# Reshaping a nanobody interface with pseudoazurin

The target was pseudoazurin: MYKLVSAMTLALFSLSVSAAEHQVKMVNNGKDGMMSFEPTFLKAEKGDTVKFIKTDAAHNSASVLVPAGAKEWKGKMDEEIVVSLTQDGVYVYVCDPHKTMGMAGVIQVGKPTNLDAAKAEADKLSKSFVMNKDRLTKALAQVK

The starting nanobody, numbered sequentially along its chain, was: EVQLVESGGGLVQAGGSLRLSCVASGITFNGYYMAWYRQPPGNERDWVATIVRGVSNYADSVKGRFTVSRDNAKNTLYLQMNSLEPEDTATYYCWDLAYKIWGQGTLVTVSS

In silico complex, binder last:
Amino acid sequence: MYKLVSAMTLALFSLSVSAAEHQVKMVNNGKDGMMSFEPTFLKAEKGDTVKFIKTDAAHNSASVLVPAGAKEWKGKMDEEIVVSLTQDGVYVYVCDPHKTMGMAGVIQVGKPTNLDAAKAEADKLSKSFVMNKDRLTKALAQVK
Amino acid sequence: EVQLVESGGGLVQAGGSLRLSCVASGITFNGYYMAWYRQPPGNERDWVATIVRGVSNYADSVKGRFTVSRDNAKNTLYLQMNSLEPEDTATYYCWDLAYKIWGQGTLVTVSS
């Protein structure tokens, strides 16, 4: 009497990596102080999007530095712009009317391929800040 | 009572100049966070220039043509507008962030 050996069917579960939508609030007063993007540092993955949320009026989001191959962006005043994160690297952006108040943020997408360029840009921007002078340096220190 | 009063608007030909004033009353003018905005006819209010502790910043559309300055002794914020273009036609408002108040606006019309 032969026992039938049941063939175990190996079900291959493909892990689908779903793109995430991140939200960044534009606020007059946030956890990182006056005139801030919340969060100030965002870790994301290639293919994700970022939506800038009008929490308070009179803000925009405008890129200052993007990795090679990524598209720059400049939202209109009070626009809840959606940005596609198409390239690995470090993205640096500001609120145009509040730039000199240090209203700026950092997004890291995957590997920080352009970190030296991002640090140089942050140093240049921070020289014009009259408040929140260390905000970009602190945000970039979170890049790993 | 804190008030901001803009003046100096008017009709000017393209290529001309105007200087706007914004006089603060009812406060000791600290001027930490002051800005100029403008509202073109039938459009939303746009940012023009910010001055924070003597450091100025400008919208790209006006950079090199407009200069913001202030005179604390006169409680006055200025906007010097040179090389005016028809798209500069708008009502200009000053804004004080510390008190979160607007002025009444002053109309600038630039004719071609």
């Amino acid at each position: 009497m032969y026992k039938l050996v049941s063939a175990m069917t190996l079900a291959l579960f493909s892990l689908s990596v779903s793109a995430a939508e991140h939200q960044v609030k534009m606020v007059n007063n946030g956890k990182d102080g006056m005139m801030s993007f919340e969060p100030t540092f965002l870790k994301a993955e290639k293919g994700d999007t970022v939506k800038f949320i009008k929490t308070d009026a009179a803000h925009n989001s405008a890129s200052v530095l993007v990795p090679a191959g990524a598209k720059e962006w400049k939202g209109k005043m009070d626009e809840e712009i959606v940005v596609s994160l198409t390239q690995d690297g470090v993205y640096v952006y500001v609120c145009d009317p509040h730039k000199t108040m240090g209203m700026a943020g950092v997004i890291q997408v995957g590997k920080p391929t352009n970190l030296d360029a991002a640090k140089a840009e942050a140093d240049k921007l921070s020289k014009s800040f009259v408040m929140n002078k260390d905000r970009l340096t602190k945000a970039l220190a979170q890049v790993k | 009572e804190v008030q901001l009063v803009e003046s100096g608007g008017g009709l000017v030909q393209a290529g001309g100049s105007l200087r706007l004033s914004c006089v603060a009353s009812g406060i000791t003018f600290n001027g930490y966070y002051m800005a100029w905005y403008r509202q073109p006819p039938g459009n939303e209010r746009d940012w023009v220039a910010t001055i924070v502790r003597g450091v100025s910043n400008y919208a790209d559309s006006v950079k090199g043509r407009f200069t913001v300055s202030r005179d604390n002794a006169k409680n006055t914020l200025y906007l010097q507008m040179n090389s005016l273009e028809p798209e500069d036609t708008a009502t200009y408002y000053c804004w004080d962030l510390a008190y979160k108040i607007w002025g009444q606006g002053t109309l600038v019309t630039v004719s071609s």

Every structure and binding outcome here came from a modeled interface, not from measurement.

## CDR2 and the target's loops

Round 1 changed N to V at binder position 57, in CDR2, where the asparagine had hydrogen-bonded to the backbone of target D96. Carrying this substitution, the binder was predicted to be severely impaired relative to its parent, the best design so far, which was kept. The variant could not be placed reliably on the target. Valine's side chain cannot form hydrogen bonds, so the loss of a polar anchor was the likely cause.

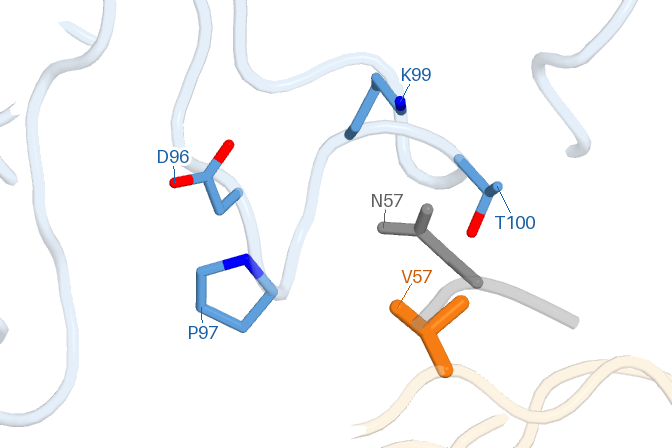
N to V at position 57 beside target D96, P97, K99 and T100, with the old side chain gray, the new one orange and target residues blue. Only one of the repeated predictions is pictured each time, with dashes for its possible hydrogen bonds; a bond that most other predictions lack is treated as absent in the text.

Round 2 changed V to F at position 52, a CDR2 site resting against target M101 and V130. The variant was predicted to be better able to bind, and it became the parent. F52 kept those contacts and also reached target M131, although binder R53 lost its hydrogen bond to the backbone of V130. The larger ring probably covered this hydrophobic patch well enough to outweigh that loss.

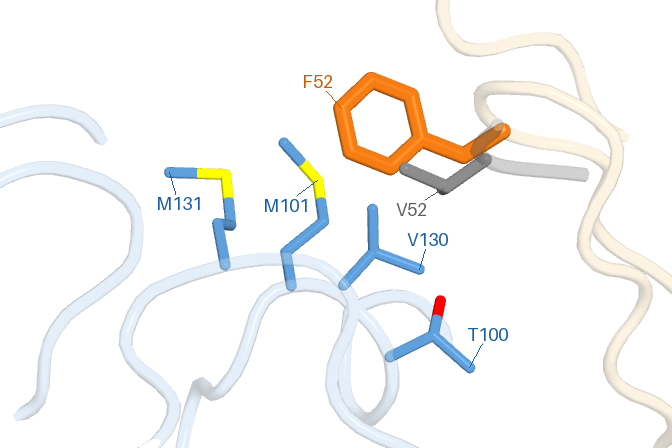
V to F at position 52, with target T100, M101, V130 and M131.

Round 3 combined T to Y at position 50, F to M at 52 and V to F at 55. In the parent, T50 hydrogen-bonded to the backbone of target P97, F52 covered the hydrophobic patch, and V55 touched target V130. There was reason to expect much weaker binding, and the parent stayed. No dependable complex emerged. The added rings may have crowded CDR2, but no single substitution could be blamed.

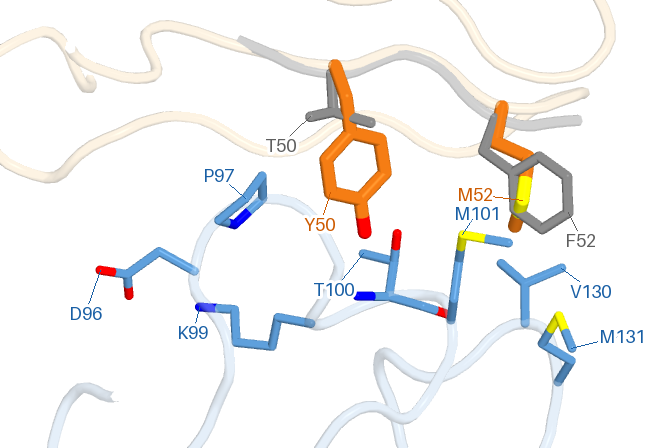
F to M at position 52 and T to Y at 50, overlaid on the parent's pose near target P97, M101 and V130.

Round 4 changed F to L at position 52, replacing the ring that lay against target M101, V130 and M131. The prediction was reduced binding, so F52 remained. Leucine touched target T100, M101 and V130 but missed M131, suggesting that reach and shape mattered as well as hydrophobicity.

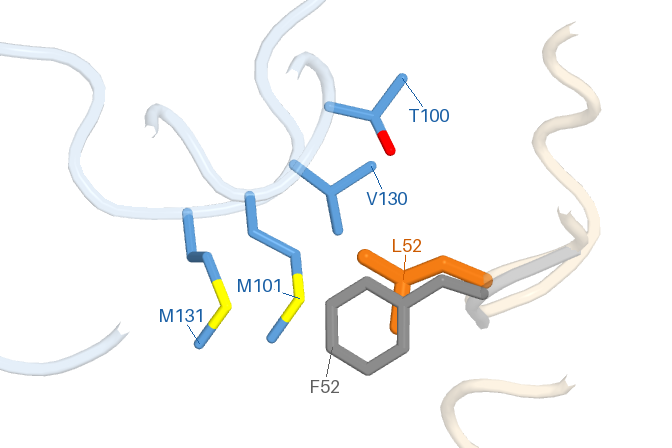
F to L at position 52, with target T100, M101, V130 and M131.

## CDR1 and its neighboring loops

Round 5 changed Y to G at position 33, N to G at 57 and L to Q at 97. Y33, in CDR1, had hydrogen-bonded to the backbone of target P97 and lain against P97, H98 and M101. N57 had engaged target D96 and T100, while L97, in CDR3, touched target M35. Against the parent, the variant lost heavily on predicted affinity and was dropped.

G33 only grazed target M101, and G57 made no lasting contact. The binder shifted, with its Q97 hydrogen-bonding to target N28, H98 and the backbone of A57. Binder Y32 and W95 met target M34 and A57, respectively, and binder K100 formed a salt bridge with target D56. These new contacts apparently could not replace the original ones.

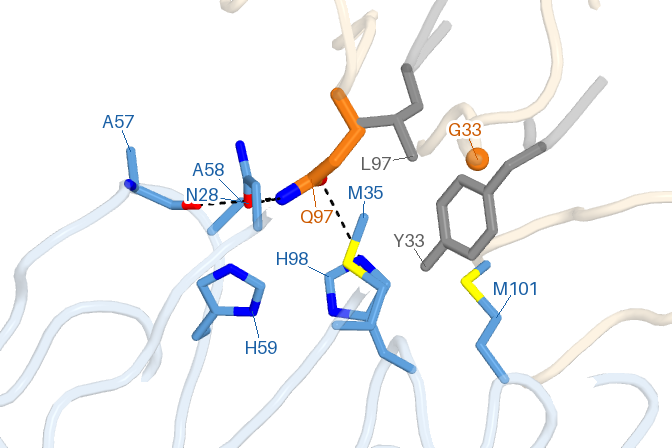
L to Q at position 97 and Y to G at 33, with target N28, M35, A57, H98 and M101.

Round 6 changed Y to R at position 33 alone, replacing the ring beside target P97, H98 and M101. This variant's binding was computed to be far weaker than the parent's, and Y33 stayed. The model found no convincing arrangement for it. A long, flexible, positively charged side chain was probably a poor substitute for tyrosine's flat packing surface and well-placed hydroxyl.

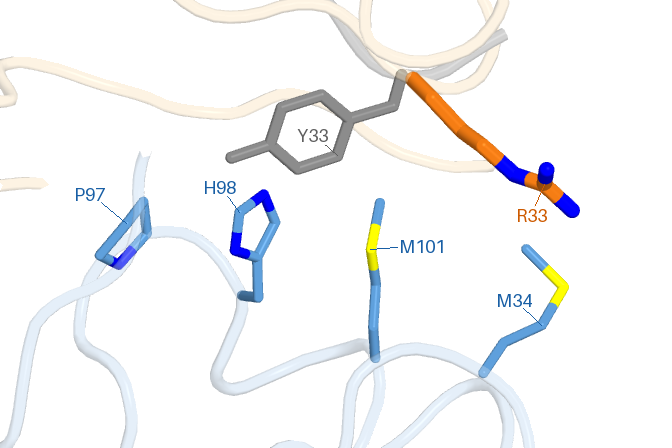
Y to R at position 33, with target M34, P97, H98 and M101.

Round 7 changed G to D at position 31 and Y to F at 32, both in CDR1, along with R to F at 53 in CDR2. Neither G31 nor Y32 had contacted the target consistently, whereas R53 leaned on target V130. Carrying these substitutions, the binder showed improved predicted binding and became the parent. D31 made no stable contact, F32 brushed target M101, and F53 lay against V130. Phenylalanine may have suited that nonpolar neighbor better than arginine did, but the gain could be credited only to the whole set.

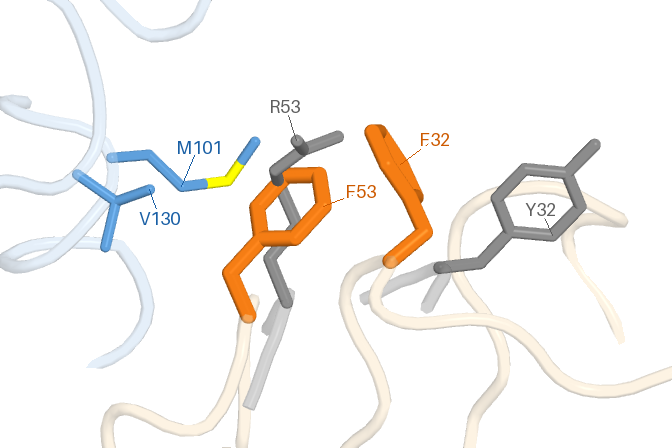
R to F at position 53 and Y to F at 32, with target M101 and V130.

## The surface around target P97 and M101

Round 8 changed T to M at position 50, where threonine sat against target P97. The variant was predicted to be far less able to bind and was set aside. M50 only skimmed target P97 and T100, while binder V55 lost contact with T100 and binder N57 lost its hydrogen bond to target D96. The longer side chain may have pushed CDR2 away from the surface.

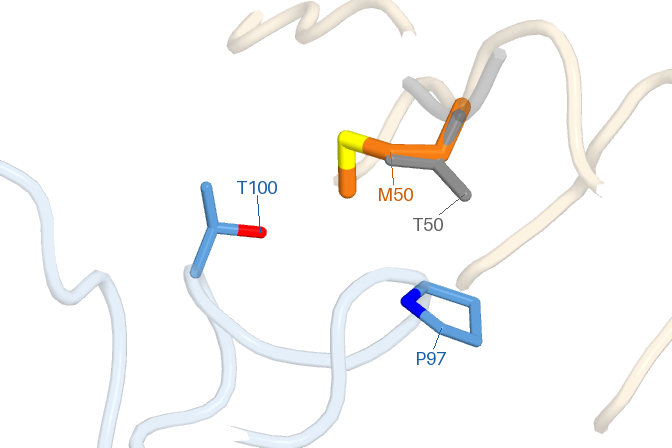
T to M at position 50, with target P97 and T100.

Round 9 changed F to M at position 52, N to K at 57 and L to F at 97. F52 had covered the hydrophobic patch, N57 had bonded to the backbone of target D96, and L97 had touched target M35 and M101. There was reason to expect a large loss of binding, so none was retained. The binder's placement was uncertain. Losing both the ring and the asparagine was a plausible cause, and the effect of F97 could not be separated out.

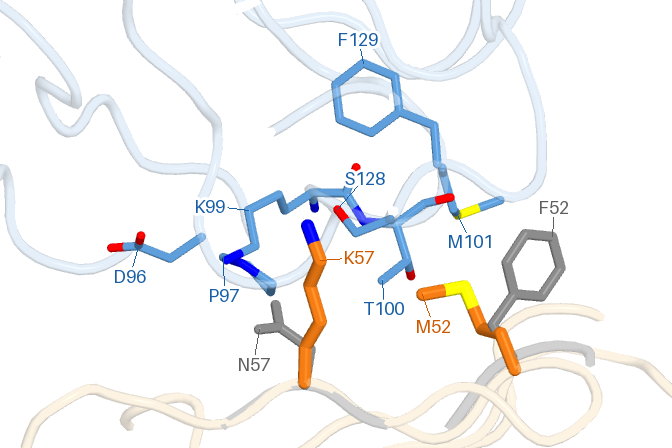
F to M at position 52 and N to K at 57, overlaid on the parent's pose near target D96, K99, T100 and M101.

Round 10 changed F to Y at position 32, Y to V at 33 and F to K at 52. F32 had only brushed target M101, while Y33 lay against target P97, H98 and M101, and F52 against M101, V130 and M131. The prediction was sharply reduced binding, and the parent stood. No trustworthy binding mode appeared. Removing the rings around M101 while bringing a charge to a nonpolar patch probably undermined the interface.

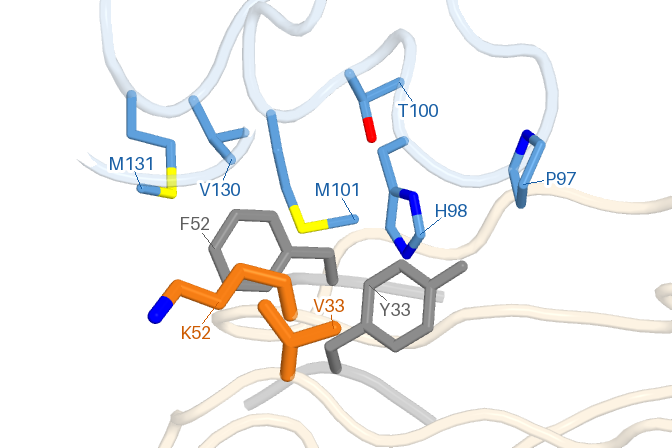
F to K at position 52 and Y to V at 33, with target P97, H98, M101, V130 and M131.

Round 11 changed F to W at position 52, again at the contact with target M101, V130 and M131. Against the parent, the variant lost by a wide margin on predicted affinity and was discarded. It had no well-defined position on the target. Tryptophan's fused rings were probably too bulky for a space that accepted phenylalanine.

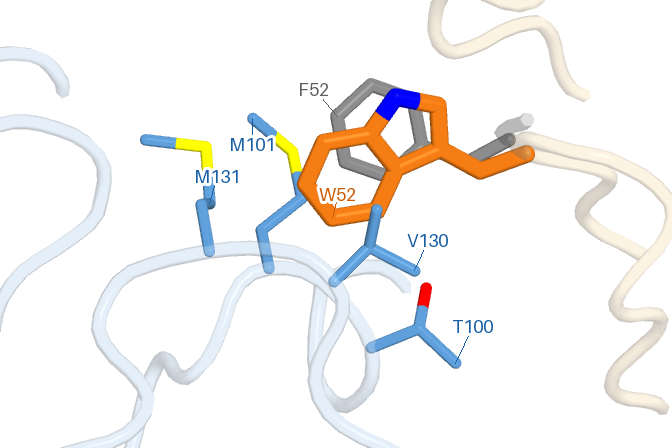
F to W at position 52, with target T100, M101, V130 and M131.

Round 12 changed Y to E at position 33, replacing the tyrosine that bonded to target P97 and also touched H98 and M101. This variant's binding was modeled as weaker than the parent's, so Y33 was kept. E33 hydrogen-bonded to H98 and touched H98 and M101, but no longer engaged P97. Binder F53 lost target V130, binder L97 lost M101, and binder K63 came near the like-charged target K99. The new hydrogen bond may explain why glutamate cost less than arginine had, though it seemingly could not replace the ring.

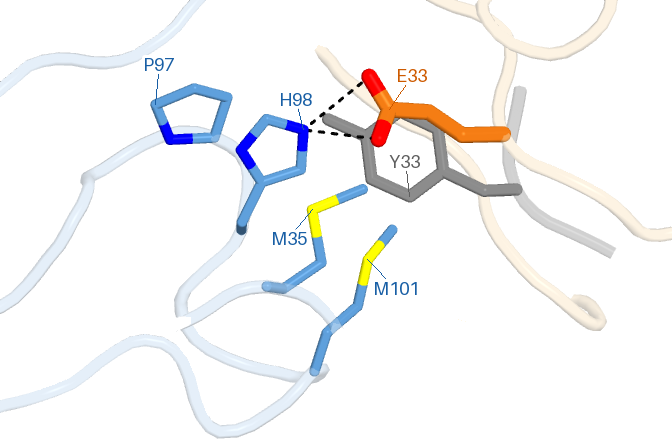
Y to E at position 33, with target M35, P97, H98 and M101.

Round 13 changed T to Y at position 50 on its own, at the contact with target P97. Carrying the tyrosine, the binder was greatly impaired in predicted binding, and T50 stayed. No reliable complex was obtained. Together with the methionine result, this suggested little room for a large side chain.

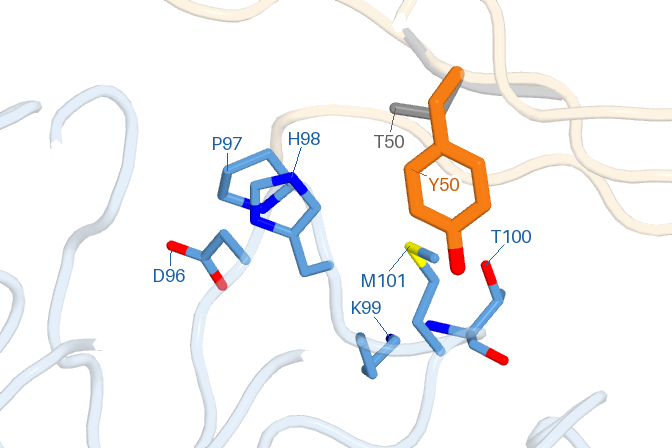
T to Y at position 50, overlaid on the parent's pose near target D96, P97, H98 and T100.

Round 14 changed F to Y at position 52, adding a hydroxyl to the ring facing target M101, V130 and M131. The variant was predicted to be much less able to bind and was not kept. Y52 touched the same residues, so the contacts did not explain the loss. One possibility was the cost of burying a hydroxyl without a hydrogen-bonding partner.

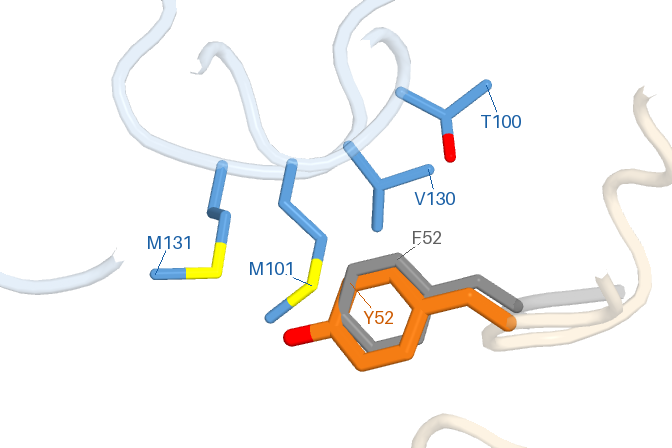
F to Y at position 52, with target T100, M101, V130 and M131.

Round 15 changed T to D at position 50, next to target P97. There was reason to expect far weaker binding, and threonine again remained. The model could not settle on an orientation. Because aspartate is small, bulk alone could not explain this position's sensitivity; a charge pressed against proline was probably unfavorable too.

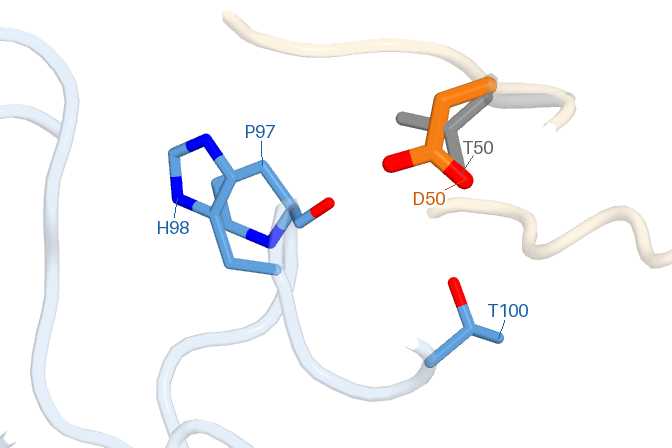
T to D at position 50, overlaid on the parent's pose near target P97, H98 and T100.

## The CDR3 and CDR2 sides of the interface

Round 16 changed L to M at binder position 97, where leucine lay against target M35 and M101. The prediction was enhanced binding, and the variant became the parent. M97 had the same partners, so contacts alone did not account for the gain. Its flexible, unbranched chain may have fitted more closely against the target's methionines.

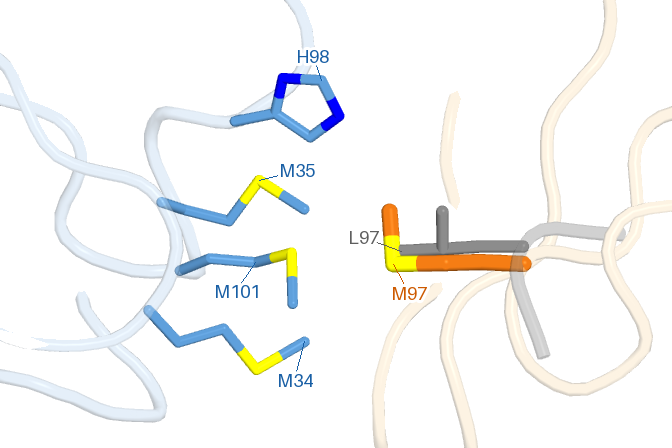
L to M at position 97, with target M34, M35, H98 and M101.

Round 17 changed F to P at position 52, V to Y at 55 and N to K at 57. F52 had covered the hydrophobic patch, V55 had touched target T100 and V130, and N57 had bonded to target D96 while touching T100. Against the parent, the variant lost heavily on predicted affinity and was dropped. No credible placement emerged. Proline may have distorted CDR2, and lysine may have removed its polar anchor, but the individual effects remained unresolved.

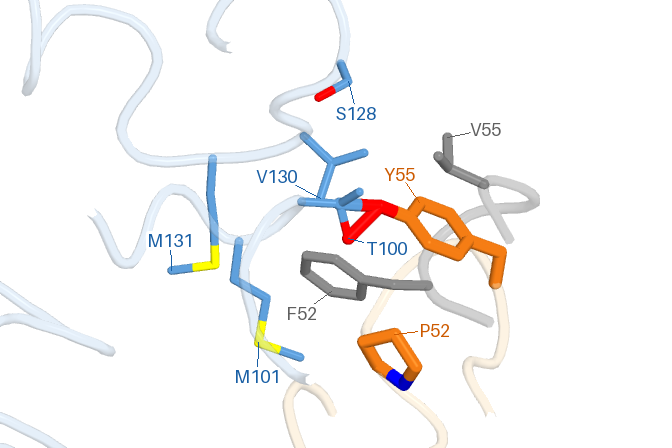
F to P at position 52 and V to Y at 55, with target T100, M101, S128, V130 and M131.

## The interface as a whole

The best design came from round 16 and was predicted to bind far better than the starting nanobody. It carried G to D at position 31, Y to F at 32, V to F at 52, R to F at 53 and L to M at 97.

Its sequence was: EVQLVESGGGLVQAGGSLRLSCVASGITFNDFYMAWYRQPPGNERDWVATIFFGVSNYADSVKGRFTVSRDNAKNTLYLQMNSLEPEDTATYYCWDMAYKIWGQGTLVTVSS

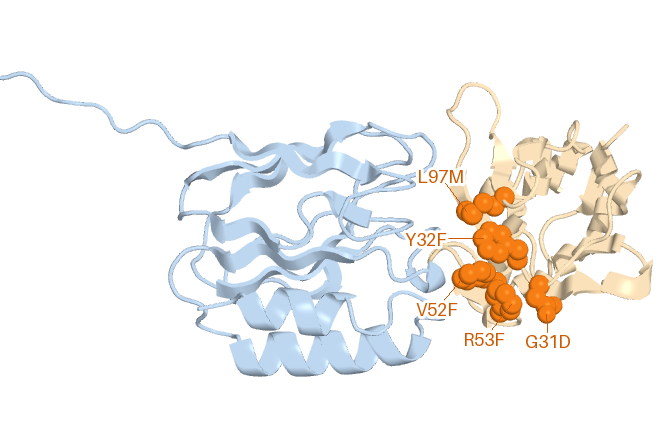
The final complex, with the target pale blue, the binder pale orange and side chains that differ from the start as orange spheres.

The predictions favored closely fitted nonpolar side chains over target M35, M101, V130 and M131. Phenylalanine was the best residue tried at binder position 52, and methionine outdid leucine at 97. Binder F53 and V55 met target V130, although F53 was tested only alongside D31 and F32. Framework W47, never varied, rested on target D96 and P97.

They also favored keeping binder Y33 and N57, which hydrogen-bonded to the target backbone at P97 and D96, and the small, neutral T50. The changes to avoid were bulk or negative charge at 50, charge at 33, loss of the hydrogen-bonding side chain at 57, and a smaller, larger or hydroxyl-bearing replacement for phenylalanine at 52.